User: How can a helical minibinder grip a site made mostly of β-strands, where greasy side chains lie among charged ones? The target is a PilZ domain-containing protein from Sphingomonas.

Target sequence: MDGFSGDAKGAPNSSPSDQRAHERNPALLMAMLQLEDDDEGPQQVRIRNLSERGLMAEPGYPVSVGTVAVLDLPGVGAVQGKVAWSAEGRIGIALDDSIDPAAVQAAGDS

Starting binder: NPNDFVDFFREFLQWLAEQYSPEELIKRLEETRSQMEEFLRENDDEEAREMLEIVREFLERVRRQQ

Here is the predicted structure of the unmutated complex.
């Protein structure tokens, strides 16, 4: 069982040396995640990217497709969606309702 | 931009392609394709259909280069 961080070849996927200015690189965006019927309970996870209708979160373990997910996003509060895919400790969540990514990003920066 | 979710997913696929050999990449992409096919059997989501098409095209490309 290497689902925590052992399965990932994660070291090569971090490239902060892409020379972007600090103020344009996203700060670490964290959100509380609760997966329906998950024994782990609410947990803080990294949000890798987000849009109006979707986001990639990193719980660090596989999650079944169709699992209902609730996230508490900075700036917008509770949002709900379903897991559309799970790979490499990351999950893609298709949101039930659109959000404003700029509002989330602004709150995360403060 | 209404295509942000698709762009987000395309970037993830490109990241996967940088991490793995073609053989391992194909295995992982096939798993992702299967998950998305399962999702779409129960969920009517236009963006998920676009993403599934992208995975299928990516798989075809990787297989041809092998």
């Amino acid at each position: 069982m290497d689902g925590f961080s052992g399965d990932a070849k994660g070291a090569p996927n971090s490239s902060p040396s892409d020379q972007r200015a600090h103020e344009r690189n996203p700060a670490l965006l964290m959100a509380m995640l609760q997966l329906e019927d998950d024994d782990e309970g609410p947990q803080q996870v990294r949000i890798r990217n987000l849009s109006e209708r979707g986001l990639m979160a990193e719980p660090g373990y596989p999650v079944s497709v169709g699992t209902v997910a609730v996230l508490d996003l900075p700036g917008v509060g509770a949002v709900q969606g379903k897991v559309a895919w799970s790979a490499e400790g990351r999950i893609g969540i298709a949101l039930d309702d659109s959000i404003d990514p700029a509002a989330v990003q602004a709150a995360g920066d403060s | 931009n209404p295509n942000d979710f698709v762009d987000f997913f395309r970037e993830f696929l490109q990241w996967l392609a940088e991490q793995y050999s073609p053989e391992e990449l194909i295995k992982r992409l096939e798993e992702t394709r299967s998950q998305m096919e399962e999702f779409l059997r129960e969920n009517d989501d236009e963006e998920a259909r676009e993403m599934l098409e992208i995975v299928r095209e990516f798989l075809e490309r990787v297989r041809r280069q092998q």

Model: It has to cover nonpolar surface without stranding charges away from water or a partner. In the starting design, binder helix 1 lies across target M56 and W85 and reaches E88, while helix 2 runs from E88 toward V65. All structures and binding outcomes here are computed; none is a measurement. Each variant is compared with the template, meaning the best design so far.

User: What does R33E do in binder helix 2?

Model: It ranks level with the starting design, which stays the template. Neither arginine nor glutamate keeps a lasting contact with the target, which probably explains why reversing the charge matters so little.

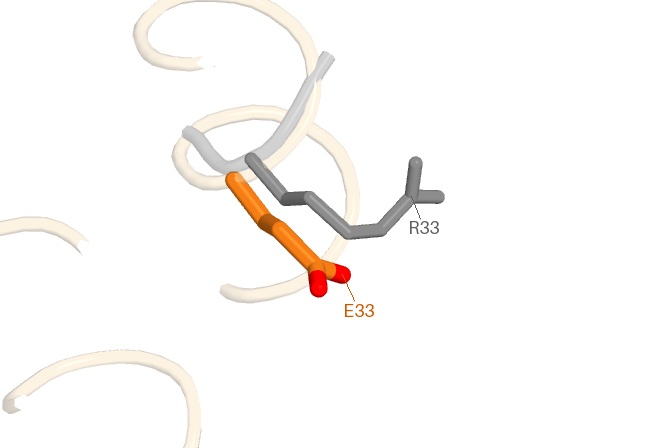
R33E, with the old side chain gray and the new one orange; target residues, blue in these close-ups, are too distant to appear. In every panel, a dashed line is a polar contact in that particular model; the text counts only contacts that most of the models share.

User: And F39L, further along that helix?

Model: This is predicted to destabilize the complex severely. Binder F39 rests against target V65, K82, V83, A84 and A94, whereas the leucine variant has no reliable placement. Leucine is hydrophobic too, but probably lacks the breadth to cover this patch.

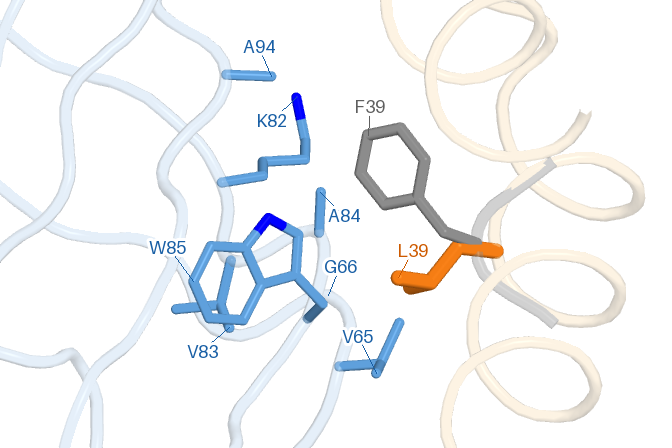
F39L overlaid on the earlier pose, near target V65, K82, V83, A84 and A94.

User: How does E47K in helix 3 fare?

Model: It ranks far worse. Binder E47 only grazes target R53, yet with lysine the binding arrangement becomes uncertain. Repulsion between positive charges is plausible, though so faint a contact hardly explains the size of the loss.

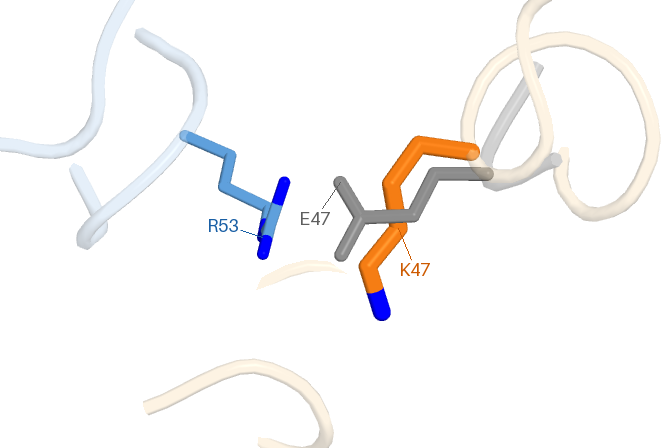
E47K overlaid on the earlier pose, beside target R53.

User: What about R28K in helix 2?

Model: R28K is predicted to stabilize the complex and becomes the template. Arginine forms a salt bridge with target E88; lysine keeps it and also lies against that residue. Elsewhere, binder F9 gains contact with target M56, and binder M51 with target W85. The slimmer side chain may let the helices settle closer while preserving the charge pair.

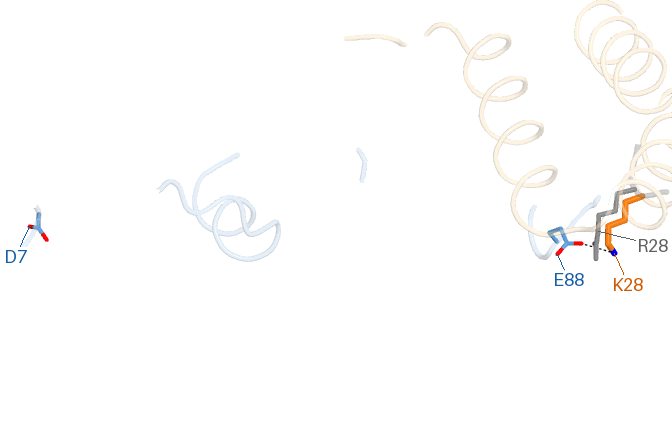
R28K with target D7 and E88.

User: What happens with L16N in helix 1?

Model: The variant ranks much worse. Binder L16 leans against target E88, and with asparagine no dependable complex emerges. Even glutamate has a nonpolar stem, which leucine can cover. Asparagine is polar and less comfortable in a helix, so both packing and fold may suffer.

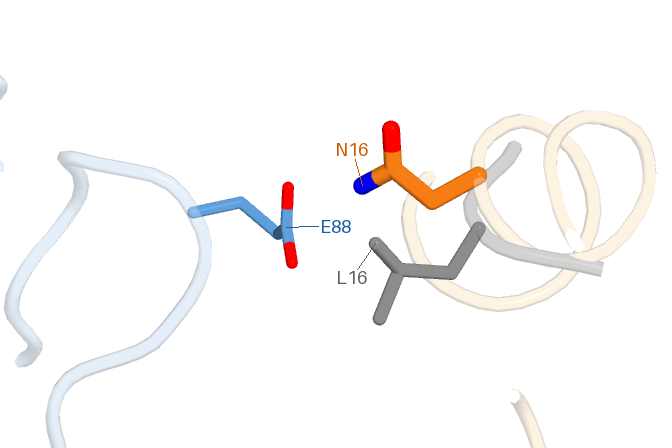
L16N overlaid on the earlier pose, beside target E88.

User: And F9Y, in the same helix?

Model: A large destabilization is predicted. Binder F9 contacts target M56 and W85, but the tyrosine variant cannot be placed with confidence. The added hydroxyl may lack room or a hydrogen-bond partner in these nonpolar surroundings.

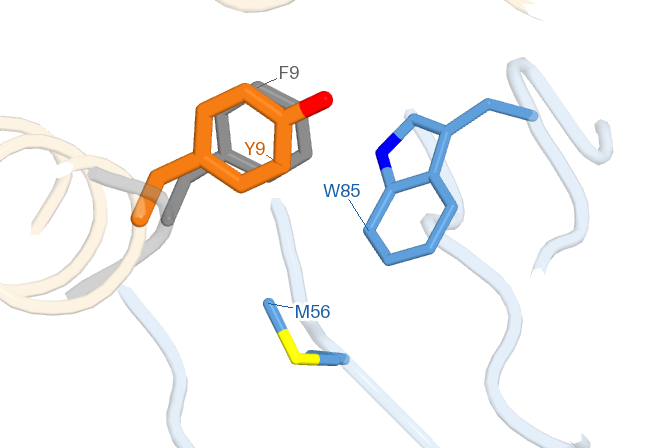
F9Y overlaid on the earlier pose, near target M56 and W85.

User: What does D4G do near the binder's N-terminus?

Model: It ranks far below the template. Aspartate only brushes target N49, and glycine makes no persistent contact. The binder moves, separating its F9 from target M56 and its F12 from target E88. Glycine's flexibility may loosen the start of helix 1, disturbing contacts further along.

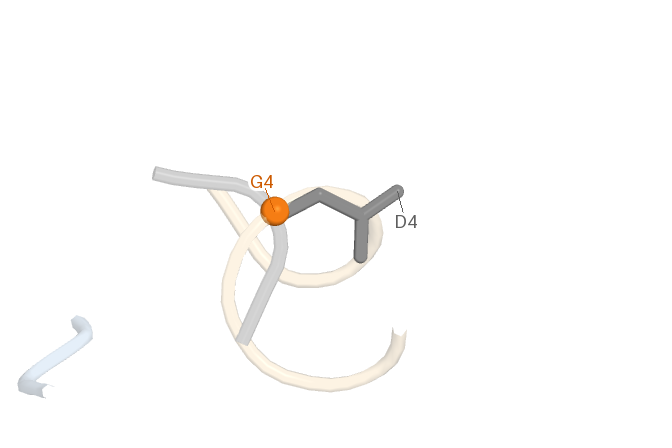
D4G with the old binder overlaid on the new pose and no target residue near enough to draw.

User: How does F39L behave now that the template carries K28?

Model: It again ranks far worse. The ring's contacts with target V65 and the strand around V83 give way to an uncertain arrangement, so K28 does not compensate.

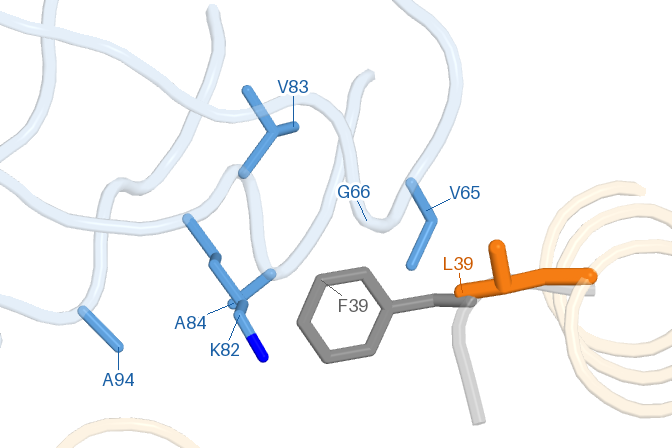
F39L with target V65, K82, V83, A84 and A94.

User: What about F12P in helix 1?

Model: Proline is predicted to destabilize the complex greatly. Binder F12 nestles among target W85, A87, E88 and R90; the variant finds no convincing position. Proline removes the ring and also lacks the backbone NH a helix needs, so either loss could be responsible.

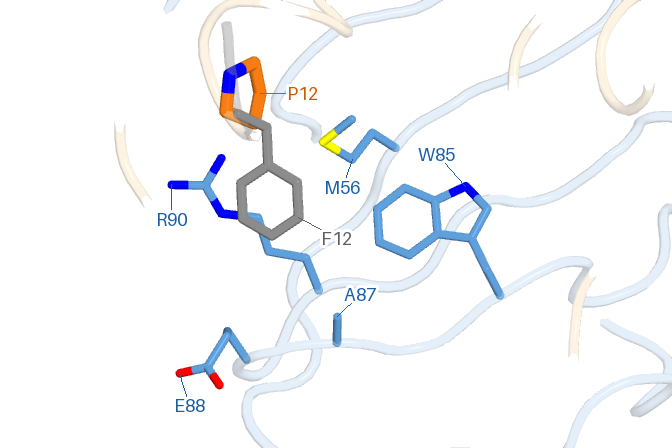
F12P overlaid on the earlier pose, near target W85, A87, E88 and R90.

User: And F9M?

Model: This ranks much worse. Methionine still reaches target W85 but loses phenylalanine's contact with M56, and binder F12 parts from target E88. Together with tyrosine's result, this suggests that the position needs a particular nonpolar shape.

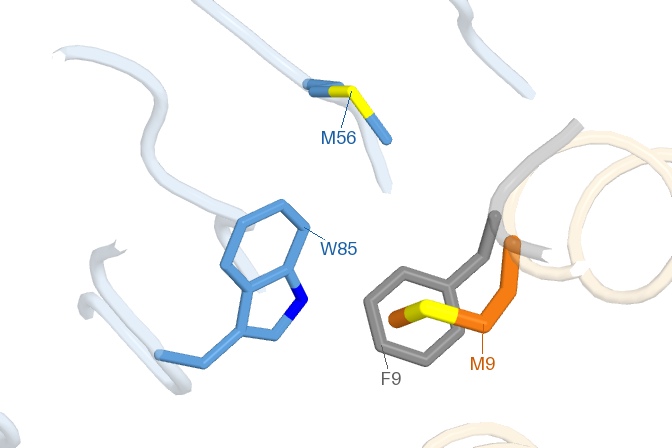
F9M with target M56 and W85.

User: How does F5P fare, early in helix 1?

Model: The predicted complex is strongly destabilized. Binder F5 spreads over target N49, L50, S51, G54, L55 and M56, while proline retains only S51. Binder F9, F12 and E38 also lose their contacts with target M56, E88 and V65, respectively. Having no side chain, G54 probably leaves room for a broad ring, which proline cannot fill.

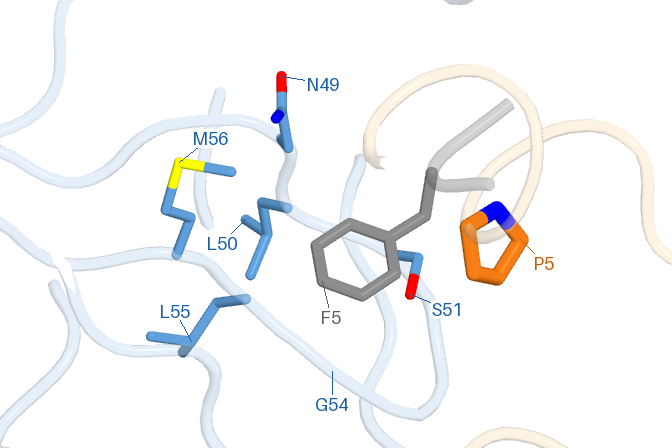
F5P with target N49, L50, S51, G54, L55 and M56.

User: What happens with W15E in that helix?

Model: It ranks better and is carried forward alongside K28. Tryptophan by now only skims target E88, whereas glutamate forms a salt bridge with target R90. That charge pair seems worth more than an underused ring, even though binder M51 loses contact with target W85.

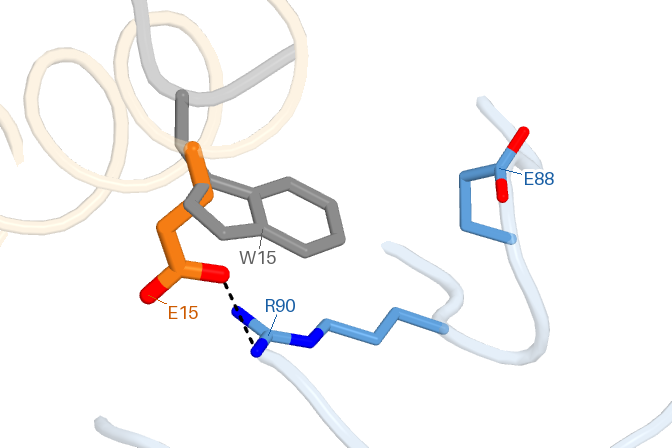
W15E with target E88 and R90.

User: And E38Q in helix 2?

Model: Predicted stability is essentially unchanged, so the template stays. Both side chains touch target V65, presumably through their similar carbon stems, which would make the charge unimportant. Binder F5 loses contact with target M56 at no evident cost.

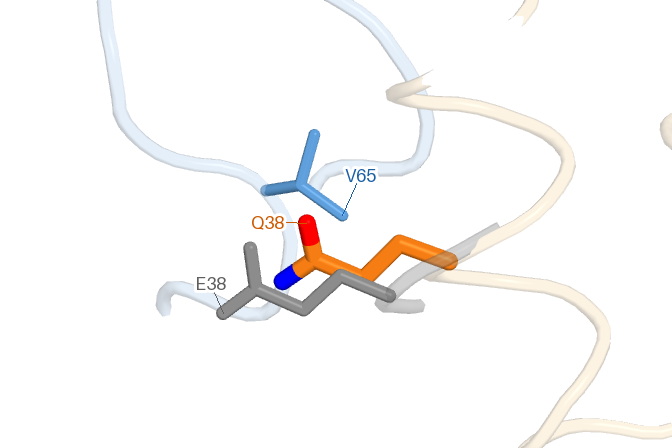
E38Q with target V65.

User: What does E15K do?

Model: It ranks far worse. Binder E15 pairs with target R90, while lysine leaves the complex poorly defined. It probably turns attraction into repulsion, which fits the order at this position: negative best, neutral next, positive worst.

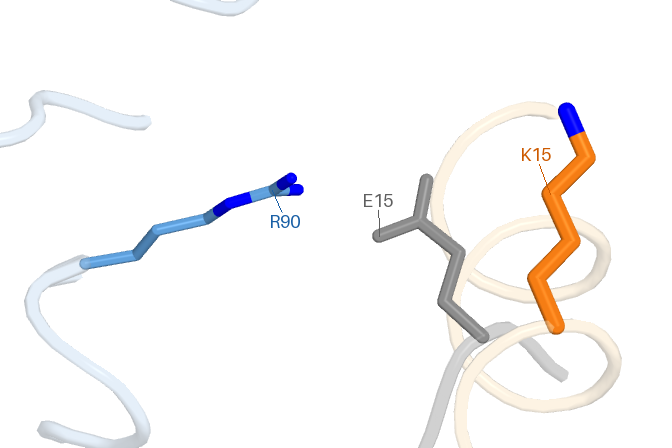
E15K overlaid on the earlier pose, beside target R90.

User: What about F39M?

Model: Methionine is predicted to destabilize the complex sharply. Of phenylalanine's partners on the target, it keeps only V65. The binder repositions: its F8 gains target L50, but its F5 leaves target N49, L50 and S51. As with leucine, a nonpolar chain seems a poor substitute for the flat ring.

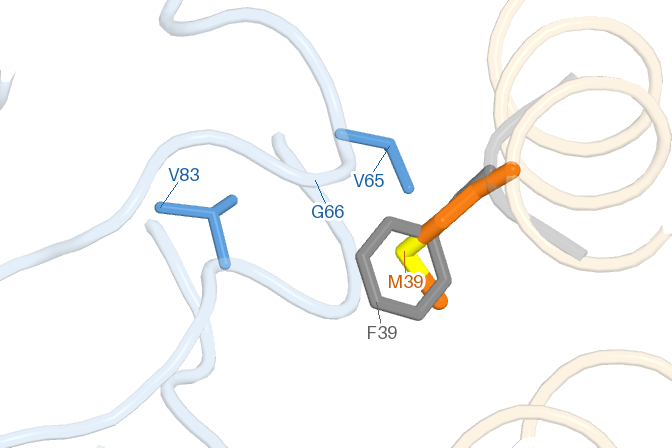
F39M with the old binder overlaid on the new pose, near target V65, G66 and V83.

User: And F9V?

Model: Valine ranks far worse, and no trustworthy binding arrangement is found. It is probably too short to span target M56 and W85 as phenylalanine does, and its branching near the backbone suits helices poorly.

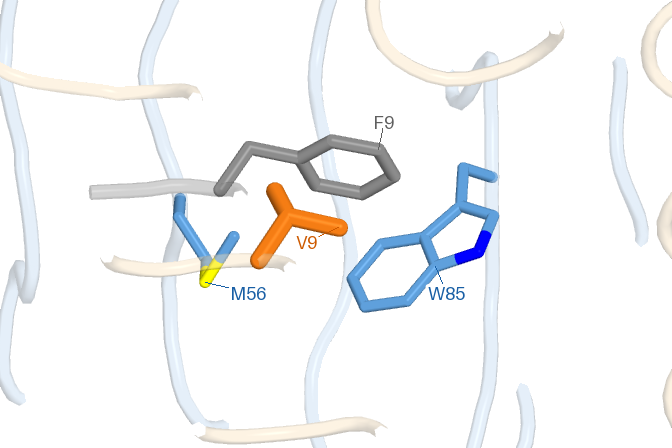
F9V with target M56 and W85.

User: How does M36L in helix 2 fare?

Model: The substitution is predicted to stabilize the complex, and it joins K28 and E15 in the template. Methionine touches target W85; leucine keeps that contact and adds A84. Binder M51 also regains target W85. Leucine's compact, branched shape may fit here more snugly, with less flexibility to lose on binding.

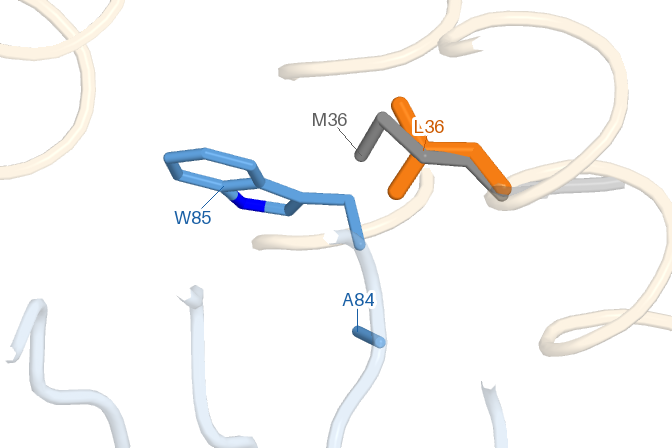
M36L with target A84 and W85.

User: What does F9Y do on this template?

Model: Once more it ranks far worse. Phenylalanine's contacts with target M56 and W85 give way to an unresolved arrangement. The hydroxyl seems no easier to accommodate with E15 and L36 present.

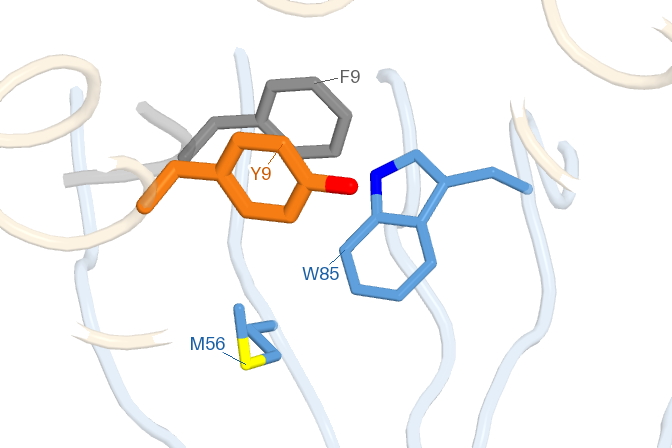
F9Y with target M56 and W85.

User: Which design is best overall?

Model: The one carrying W15E+R28K+M36L. It ranks far better than the start, and its interface is predicted with confidence.

Final binder: NPNDFVDFFREFLQELAEQYSPEELIKKLEETRSQLEEFLRENDDEEAREMLEIVREFLERVRRQQ

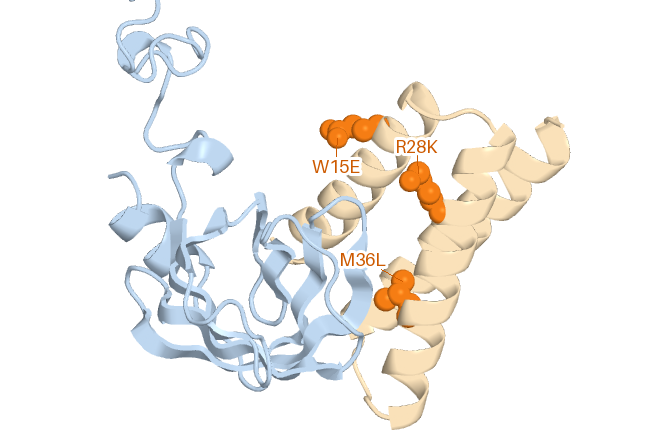
The final complex, with the target pale blue, the binder pale orange and side chains that differ from the start as orange spheres.

User: What does this target want from a binder?

Model: The predictions favor a nonpolar center built on phenylalanines: binder F5 over target N49 to S51 and G54 to M56, F9 across M56 and W85, F12 between W85 and R90, and F39 on the patch around V65 and V83. The case for phenylalanine specifically is strongest at 9 and 39, since 5 and 12 are compared only with proline. Leucine is favored at binder position 36, against target A84 and W85, and over asparagine at 16, beside target E88.

Around that center, they favor complementary charges: binder E15 for target R90, and binder K28 for target E88. Binder F8 also contacts target R48, N49 and M56, while binder Y20, Q35 and E47 hydrogen-bond to target E88, the S86 backbone and S51, respectively, though no variant isolates those interactions. Binder positions 33 and 38 tolerate the charge changes tried.

The predictions argue against lysine at binder positions 15 and 47, glycine at 4, proline at 5 and 12, and even seemingly conservative replacements for the rings at 9 and 39.